Fitting an antibody to ketosteroid isomerase

The surface of bacterial ketosteroid isomerase covered by this antibody Fv consists of a loop, the strands around it and one side of a helix. It mixes exposed backbone, charged side chains and hydrophobic patches.

Target: MTNLEKSTTLLKQAYAAFNARDMEGALSTMHADVEWPNGMEGGTVHGHEGVREYWTRQWGMINPHVGPVSFELDSSGSVVVGVHQVVRDLSGKILLDRMVQHVYSVKEGLIQSMTIRD

Starting antibody: VH: QVQLQQSGPRLVRPSQTLSLTCAISGDSISNKYVNWSWIRQSPSRGLEWLGRTYYQSSWKDDYAVSVKSRITVNPDTSRNQFTLQLNSVTPEDTALYYCARLDHDYSRKTTLKEYWGQGTLVTVSS VL: QSALTQPASVSGSPGQSITISCTGTSSDVGIIGLVSWYQQHPDKAPKVLLYDVSKRPSGVSSRFSGSKSGNTASLTISGLQAEDQADYHCSSPTLDGYRVFGGGTKLTVL

In silico complex, binder last:
Amino acid sequence: MTNLEKSTTLLKQAYAAFNARDMEGALSTMHADVEWPNGMEGGTVHGHEGVREYWTRQWGMINPHVGPVSFELDSSGSVVVGVHQVVRDLSGKILLDRMVQHVYSVKEGLIQSMTIRD
Amino acid sequence: QVQLQQSGPRLVRPSQTLSLTCAISGDSISNKYVNWSWIRQSPSRGLEWLGRTYYQSSWKDDYAVSVKSRITVNPDTSRNQFTLQLNSVTPEDTALYYCARLDHDYSRKTTLKEYWGQGTLVTVSS
Amino acid sequence: QSALTQPASVSGSPGQSITISCTGTSSDVGIIGLVSWYQQHPDKAPKVLLYDVSKRPSGVSSRFSGSKSGNTASLTISGLQAEDQADYHCSSPTLDGYRVFGGGTKLTVL
């Protein structure tokens, strides 16, 4: 398996867990000191506890779905994921439907950081 | 204690660039748990968030749609400060400008803390 | 389009309770659970009173409380005091990653 194939498997697991609201399954794909974006308020949350707190708040207010559609390595070795993002309110009304990029640093088989790129 | 001290000109002519500085004491601009924002206030528009910069593996910025084509917020790590540049100003940019440190990582805190600069009234007039 | 709508003014007498509303549209209302409230006295910077709808920062009186229902967040001030006379602003992040403020509400204590 290539490094891209291993990272793709890891990231598909992370997206599937997030979309299923499987908090611990999603966190298991991440380093304990992961850096994760707070896409709703800006800035970064840190570690499993930071991500858990952020996602718990998010899932109580909106119903996001993140579908990966492409995976590429960039020149720095980061994994660039094309993502179809659909955000609904809790009643099911679509609030946002767009394409974004998620750029991952994957180290030792776990997610070290992610940034959102438009 | 975190303090934000603003500086910059109070009168700017139309079509020029408005440039303000926010100096930080009691914290580092590289604090990855916060963002560094500019907000302005005018009688006609009330409070208006303009944009922010923050560190997330690299420096990131987000800008309000209304000013996105004209604004830049720059961190200056060597001086522990950040700046606002707003190009091509008009009299509608006359406002009281604030810088602020806003919190965005709740896992490290039992409560939210925000710090605002003292405000700089900028008049755009010929 | 205005992102968050507040009444322009409200008034009350000392000891009474008053409520200030903040109503959003589509994307802003969709994350109404992140609404913050600010108090602003004349010639002073805004001071955060509430975040995440109802959470009080350290040092903020329990007379200030917040709630939400549907597309509307509410700030309630109980036991109204003269020093509560100020402008009050609501704020919310948007799904596009920026922040909006309501138009502000001037509270007069009679």
């Amino acid at each position: 398996m290539t490094n891209l194939e291993k990272s793709t498997t890891l990231l598909k697991q992370a997206y599937a867990a997030f979309n299923a609201r499987d908090m611990e399954g999603a966190l298991s794909t991440m380093h304990a000191d992961v850096e994760w974006p707070n896409g709703m308020e800006g800035g970064t949350v840190h570690g499993h506890e930071g991500v858990r707190e952020y996602w718990t708040r998010q899932w109580g207010m909106i119903n996001p779905h993140v579908g990966p559609v492409s995976f590429e390595l960039d020149s720095s070795g980061s994994v660039v994921v094309g993502v179809h993002q659909v955000v609904r309110d809790l009643s099911g009304k679509i609030l946002l439907d767009r394409m974004v990029q998620h750029v991952y640093s994957v180290k030792e088989g776990l997610i070290q950081s992610m940034t959102i790129r438009d | 204690q975190v303090q934000l001290q603003q500086s910059g000109p109070r009168l700017v002519r139309p079509s020029q660039t408005l440039s303000l500085t926010c100096a930080i004491s009691g914290d580092s601009i590289s604090n990855k748990y916060v963002n560094w924002s500019w907000i302005r206030q005018s009688p006609s528009r009330g409070l208006e968030w303009l944009g922010r910069t923050y560190y997330q593996s690299s420096w990131k910025d987000d800008y309000a749609v209304s000013v996105k084509s004209r604004i830049t917020v720059n961190p200056d790590t060597s001086r522990n400060q950040f700046t606002l540049q707003l190009n091509s100003v008009t009299p509608e940019d006359t406002a009281l400008y604030y810088c602020a440190r806003l919190d965005h990582d709740y896992s490290r805190k039992t409560t939210l803390k925000e710090y605002w600069g003292q405000g700089t009234l900028v008049t755009v007039s010929s | 389009q205005s992102a968050l709508t507040q009444p322009a003014s409200v008034s009350g007498s000392p000891g009474q309770s008053i409520t200030i509303s903040c109503t959003g549209t589509s994307s802003d209302v969709g994350i109404i659970g992140l609404v913050s409230w600010y108090q602003q006295h004349p010639d002073k910077a805004p001071k955060v009173l509430l975040y995440d709808v109802s959470k009080r920062p350290s040092g903020v009186s329990s007379r200030f409380s917040g709630s939400k229902s549907g597309n509307t967040a509410s700030l309630t001030i109980s036991g109204l005091q003269a020093e509560d006379q100020a402008d009050y602003h609501c704020s919310s992040p948007t799904l596009d990653g920026y922040r909006v403020f309501g138009g502000g509400t001037k509270l007069t204590v009679l």

All structures and binding outcomes here are computed, not measured. Numbering runs sequentially along each chain. Antibody residues are marked VH or VL, and unmarked residues belong to the target. Each mutant is built on and compared with the current lead, initially the starting antibody.

For VH R52S + Y54L, the predicted binding outlook is strongly negative. In the current lead, VH R52 hydrogen-bonds to the backbone of E41, while VH Y54 lies against G42 and G43. Glycines leave room for a flat ring to approach closely. The mutant cannot be placed reliably, so losing either interaction could be responsible.

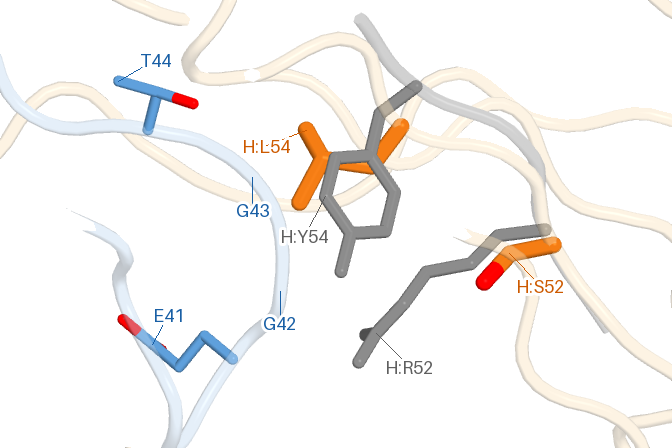
VH R52S + Y54L is overlaid on the lead's pose near E41, G42, G43 and T44, with old side chains gray, new ones orange and target residues blue. The close-ups each come from a single predicted structure, whose polar contacts are dashed; the text follows the consensus of the predictions, so the two can differ.

The modelled grip of VH K32T + VL R99D loosens sharply. VH K32 forms a salt bridge with E35 that threonine cannot replace, and VL R99 grazes E41, which aspartate might repel. No dependable pose emerges, but both mutations remove positive charge near acidic residues.

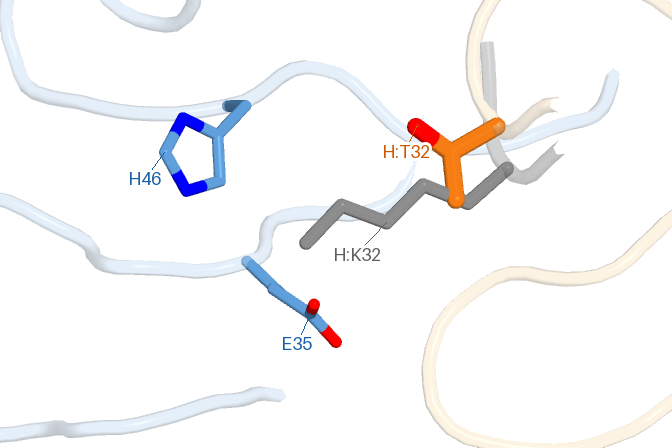
VH K32T is overlaid on the lead's pose beside E35 and H46.

When VL I31F is introduced, predicted binding is essentially unchanged. Isoleucine rests against I62, and phenylalanine reaches M40 as well. This hydrophobic patch seems to accept the ring without rewarding it, so the lead stands.

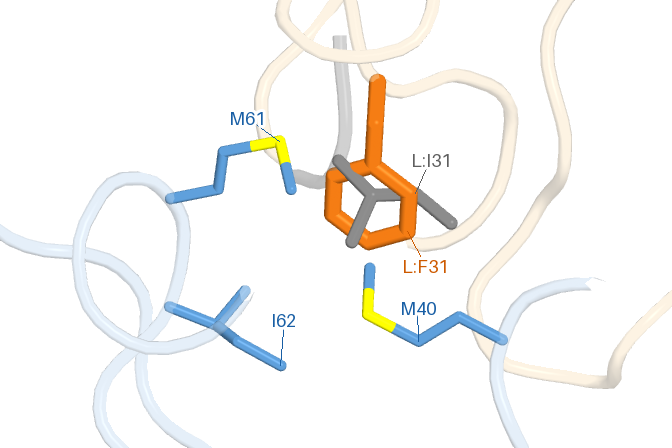
VL I31F is shown with M40, M61 and I62.

The outlook for VH Y55H + VL R99S is computed to be neutral. VH Y55 has no lasting target contact, and histidine only brushes T44. Serine gives up the faint contact between VL R99 and E41, suggesting that this arginine contributes little here.

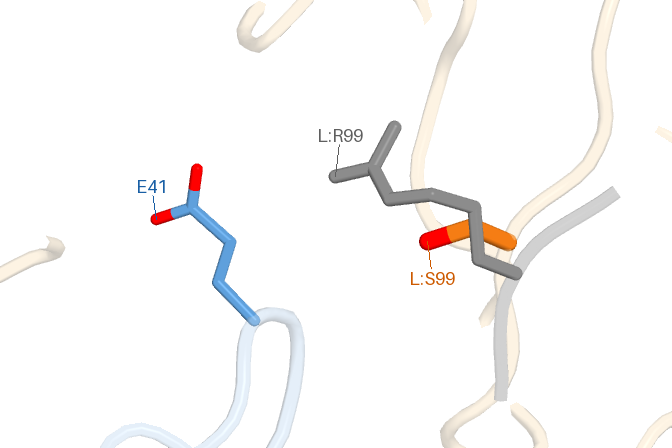
VL R99S is shown with E41.

With VL S26F, the predicted grip loosens. The serine sits at the rim, just reaching L95. A bulky ring may be hard to fit there, but without a trustworthy pose the cause stays open.

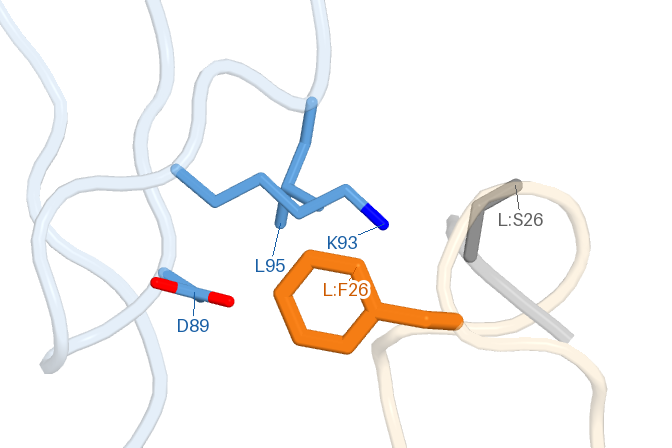
VL S26F is overlaid on the lead's pose near D89, K93 and L95.

Adding VH Q56S + K60R leaves modelled binding about the same. The glutamine touches P37, T44 and T115 and hydrogen-bonds to the M114 backbone. Serine trades these for a hydrogen bond to T44, while arginine settles against T115, which lysine only skims. The gains and losses may cancel.

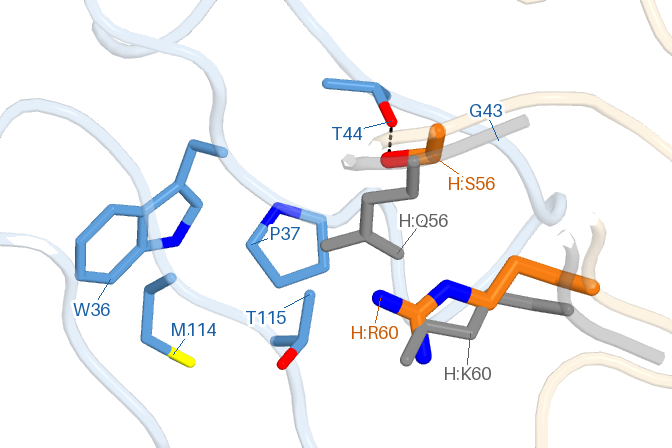
VH Q56S + K60R is shown with W36, P37, G43, T44, M114 and T115.

VH S57H + VL L34R has a strongly negative predicted outlook. VH S57 lightly touches E35 and T115, whereas VL L34 nestles among M40, E41, R57 and M61. Arginine there would bring charge against the methionines and close to positive R57. That is a plausible cost, although the mutant has no reliable pose and the histidine may contribute.

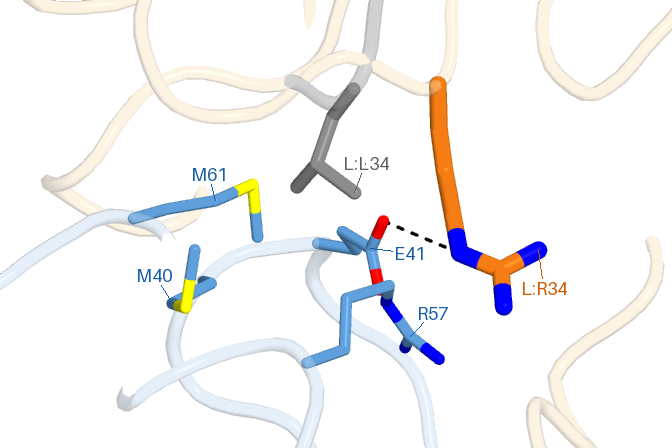
VL L34R is shown with M40, E41, R57 and M61.

The computed grip of VH L102R tightens greatly. Leucine at this position in the third VH binding loop makes no steady contact, but arginine reaches E41 and forms a salt bridge. Pairing that acid with a long, positive side chain probably explains the gain. Nearby, VH Y106 adds contacts with V45 and the target's Y54, while VL L34 loses touch with E41. This mutant becomes the current lead.

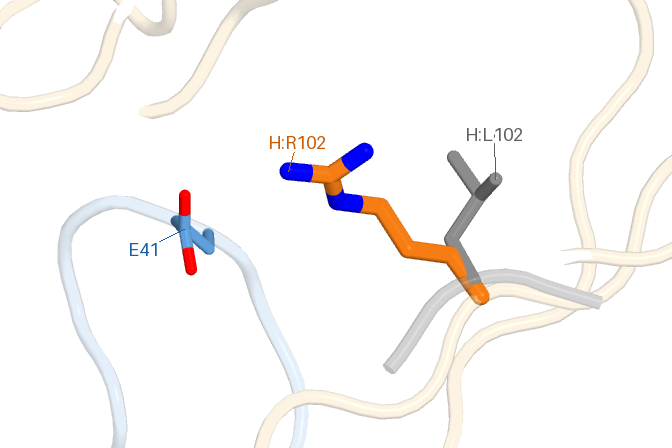
VH L102R is shown with E41.

When VL D28E enters this lead, expected binding hardly moves. Aspartate only grazes L95, and the longer glutamate keeps the charge but finds no regular partner. The mutation is not kept.

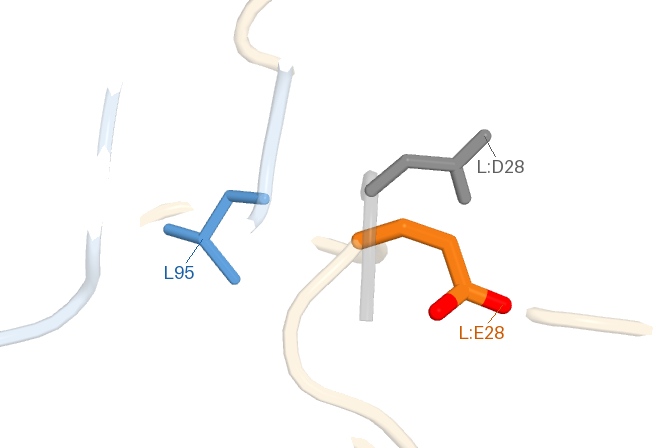
VL D28E is shown with L95.

For VL G97D, the predicted outlook is negative. Glycine lies just within reach of G39 and M40. Aspartate makes no stable contact, and packing is lost elsewhere, including VL L95 against V87 and VH Y106 against V45. An added side chain may disturb the antibody loop, or its charge may be unwelcome near E41.

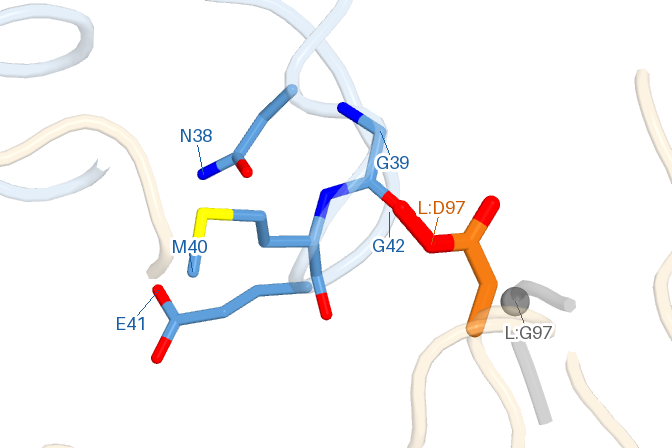
VL G97D is shown with the target loop from N38 to G42.

The modelled grip of VL G30V + I31L tightens. Neither glycine nor valine at VL 30 holds the target steadily. VL I31 touches M40 and M61 in the current lead, and leucine retains only M40, so direct contacts do not explain the gain. The loop may settle differently, since VL V29 now meets L95 and VL L34 regains E41. Both mutations join the lead.

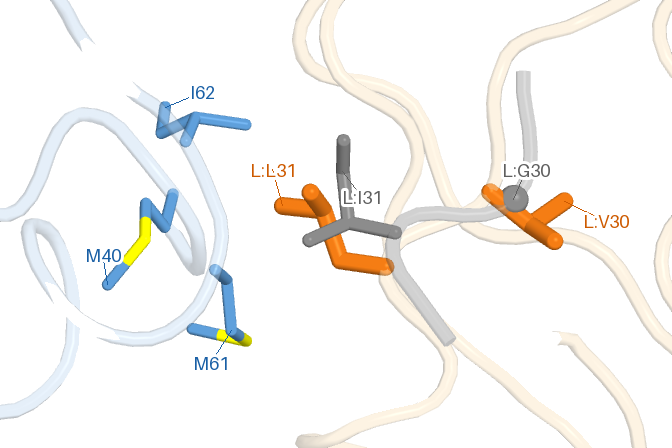
VL G30V + I31L is shown with M40, M61 and I62.

Introducing VH D105H leaves predicted binding much as it is. Aspartate skims T44, V45 and H46 in this lead, and histidine sits more firmly against the latter two. Closer contact brings no evident benefit, and aspartate stays.

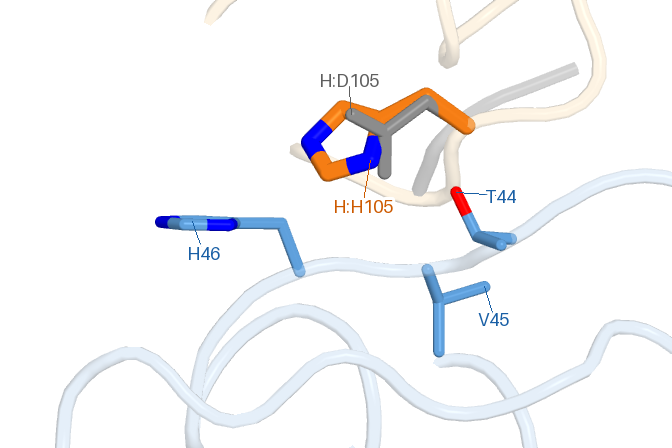
VH D105H is shown with T44, V45 and H46.

The computed outlook for VH S107T is neutral. Serine brushes H46 and G50, while threonine leans on E49 and G50 and hydrogen-bonds to E53 through its own backbone. Losses elsewhere, including VH Y106 against E53, may offset this, and the lead is unchanged.

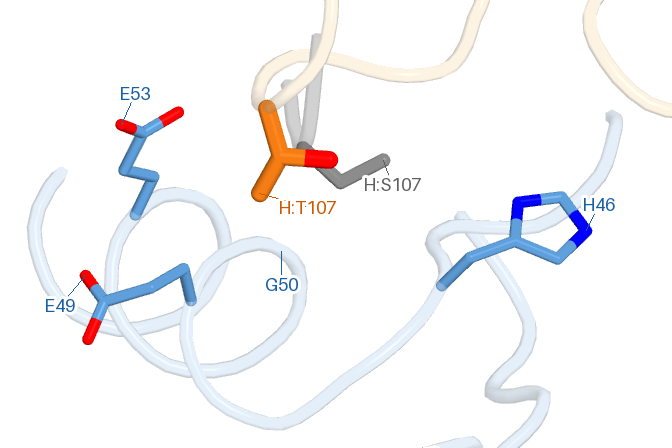
VH S107T is shown with H46, E49, G50 and E53.

With VH Y106T + VL P93I, the expected grip loosens. The tyrosine spans loop and helix, hydrogen-bonding to E41 and R57 and lying against V45, E53, Y54 and R57. Threonine offers only a hydrogen bond to E53. Isoleucine keeps the proline's contact with E41 and adds M40, so the lost ring looks the likelier cause, though neither mutation is tested alone.

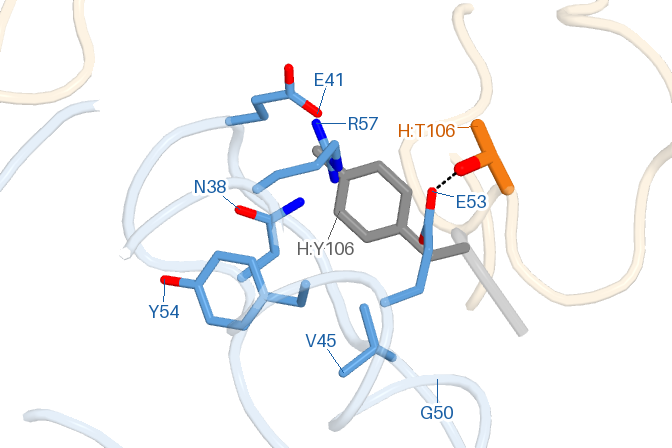
VH Y106T is shown with target residues including E41, V45, E53, Y54 and R57.

When VH H104T + VL P93W is introduced, predicted binding improves. Histidine rests on E41 in the current lead. The smaller threonine instead lies against G43, hydrogen-bonds to the T44 backbone and uses its own backbone to bond with N38. Tryptophan preserves the proline's contact with E41 using a broader surface, and VH Y33 gains contacts with T44 and V45. A closer fit along the strand may help, but the credit belongs to the pair, and both are kept.

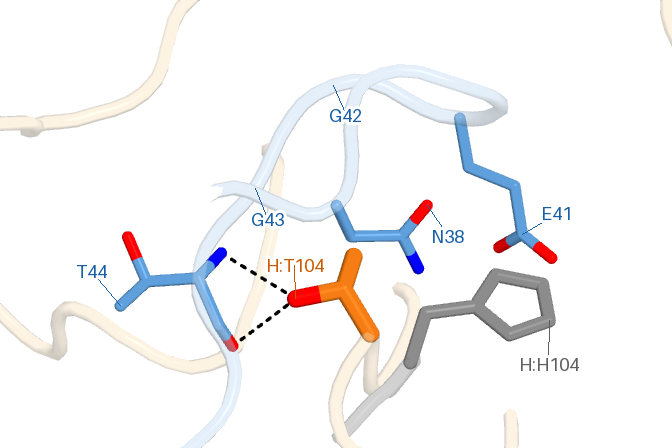
VH H104T is shown with N38, E41, G42, G43 and T44.

The best design overall carries VH L102R + H104T and VL G30V + I31L + P93W. Its interface is modelled with confidence, and it is predicted to bind far better than the start.

Final antibody: VH: QVQLQQSGPRLVRPSQTLSLTCAISGDSISNKYVNWSWIRQSPSRGLEWLGRTYYQSSWKDDYAVSVKSRITVNPDTSRNQFTLQLNSVTPEDTALYYCARRDTDYSRKTTLKEYWGQGTLVTVSS VL: QSALTQPASVSGSPGQSITISCTGTSSDVVLIGLVSWYQQHPDKAPKVLLYDVSKRPSGVSSRFSGSKSGNTASLTISGLQAEDQADYHCSSWTLDGYRVFGGGTKLTVL

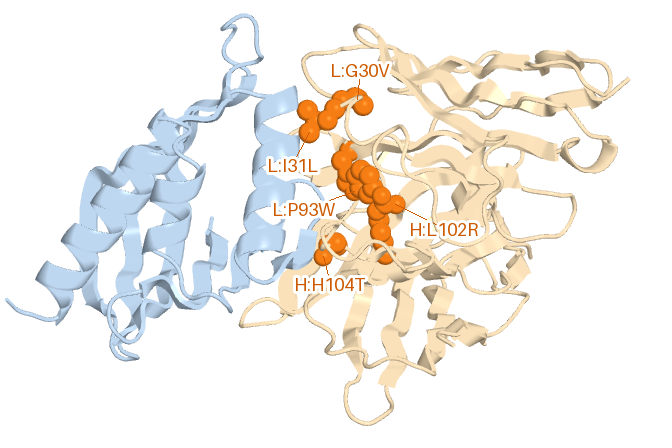
The whole complex shows the target in pale blue and the antibody in pale orange, with side chains that differ from the start as orange spheres.

Above all, the predictions favor a binder that surrounds E41, with arginine at VH 102 supplying a salt bridge. Evidence from paired mutations also supports arginine at VH 52 for the loop backbone, tyrosine at VH 54 against the glycines, lysine at VH 32 beside E35, and tyrosine at VH 106 reaching the helix. A small polar threonine at VH 104 does well together with tryptophan at VL 93. Around M40, the models prefer leucines at VL 31 and VL 34, accompanied by valine at VL 30.

The predictions argue against adding acids near the E41 loop, putting positive charge between M40 and M61, shrinking the contacting tyrosines or placing a bulky ring at VL 26. Extra contact at VH 105 or VH 107 is tolerated but brings no predicted gain.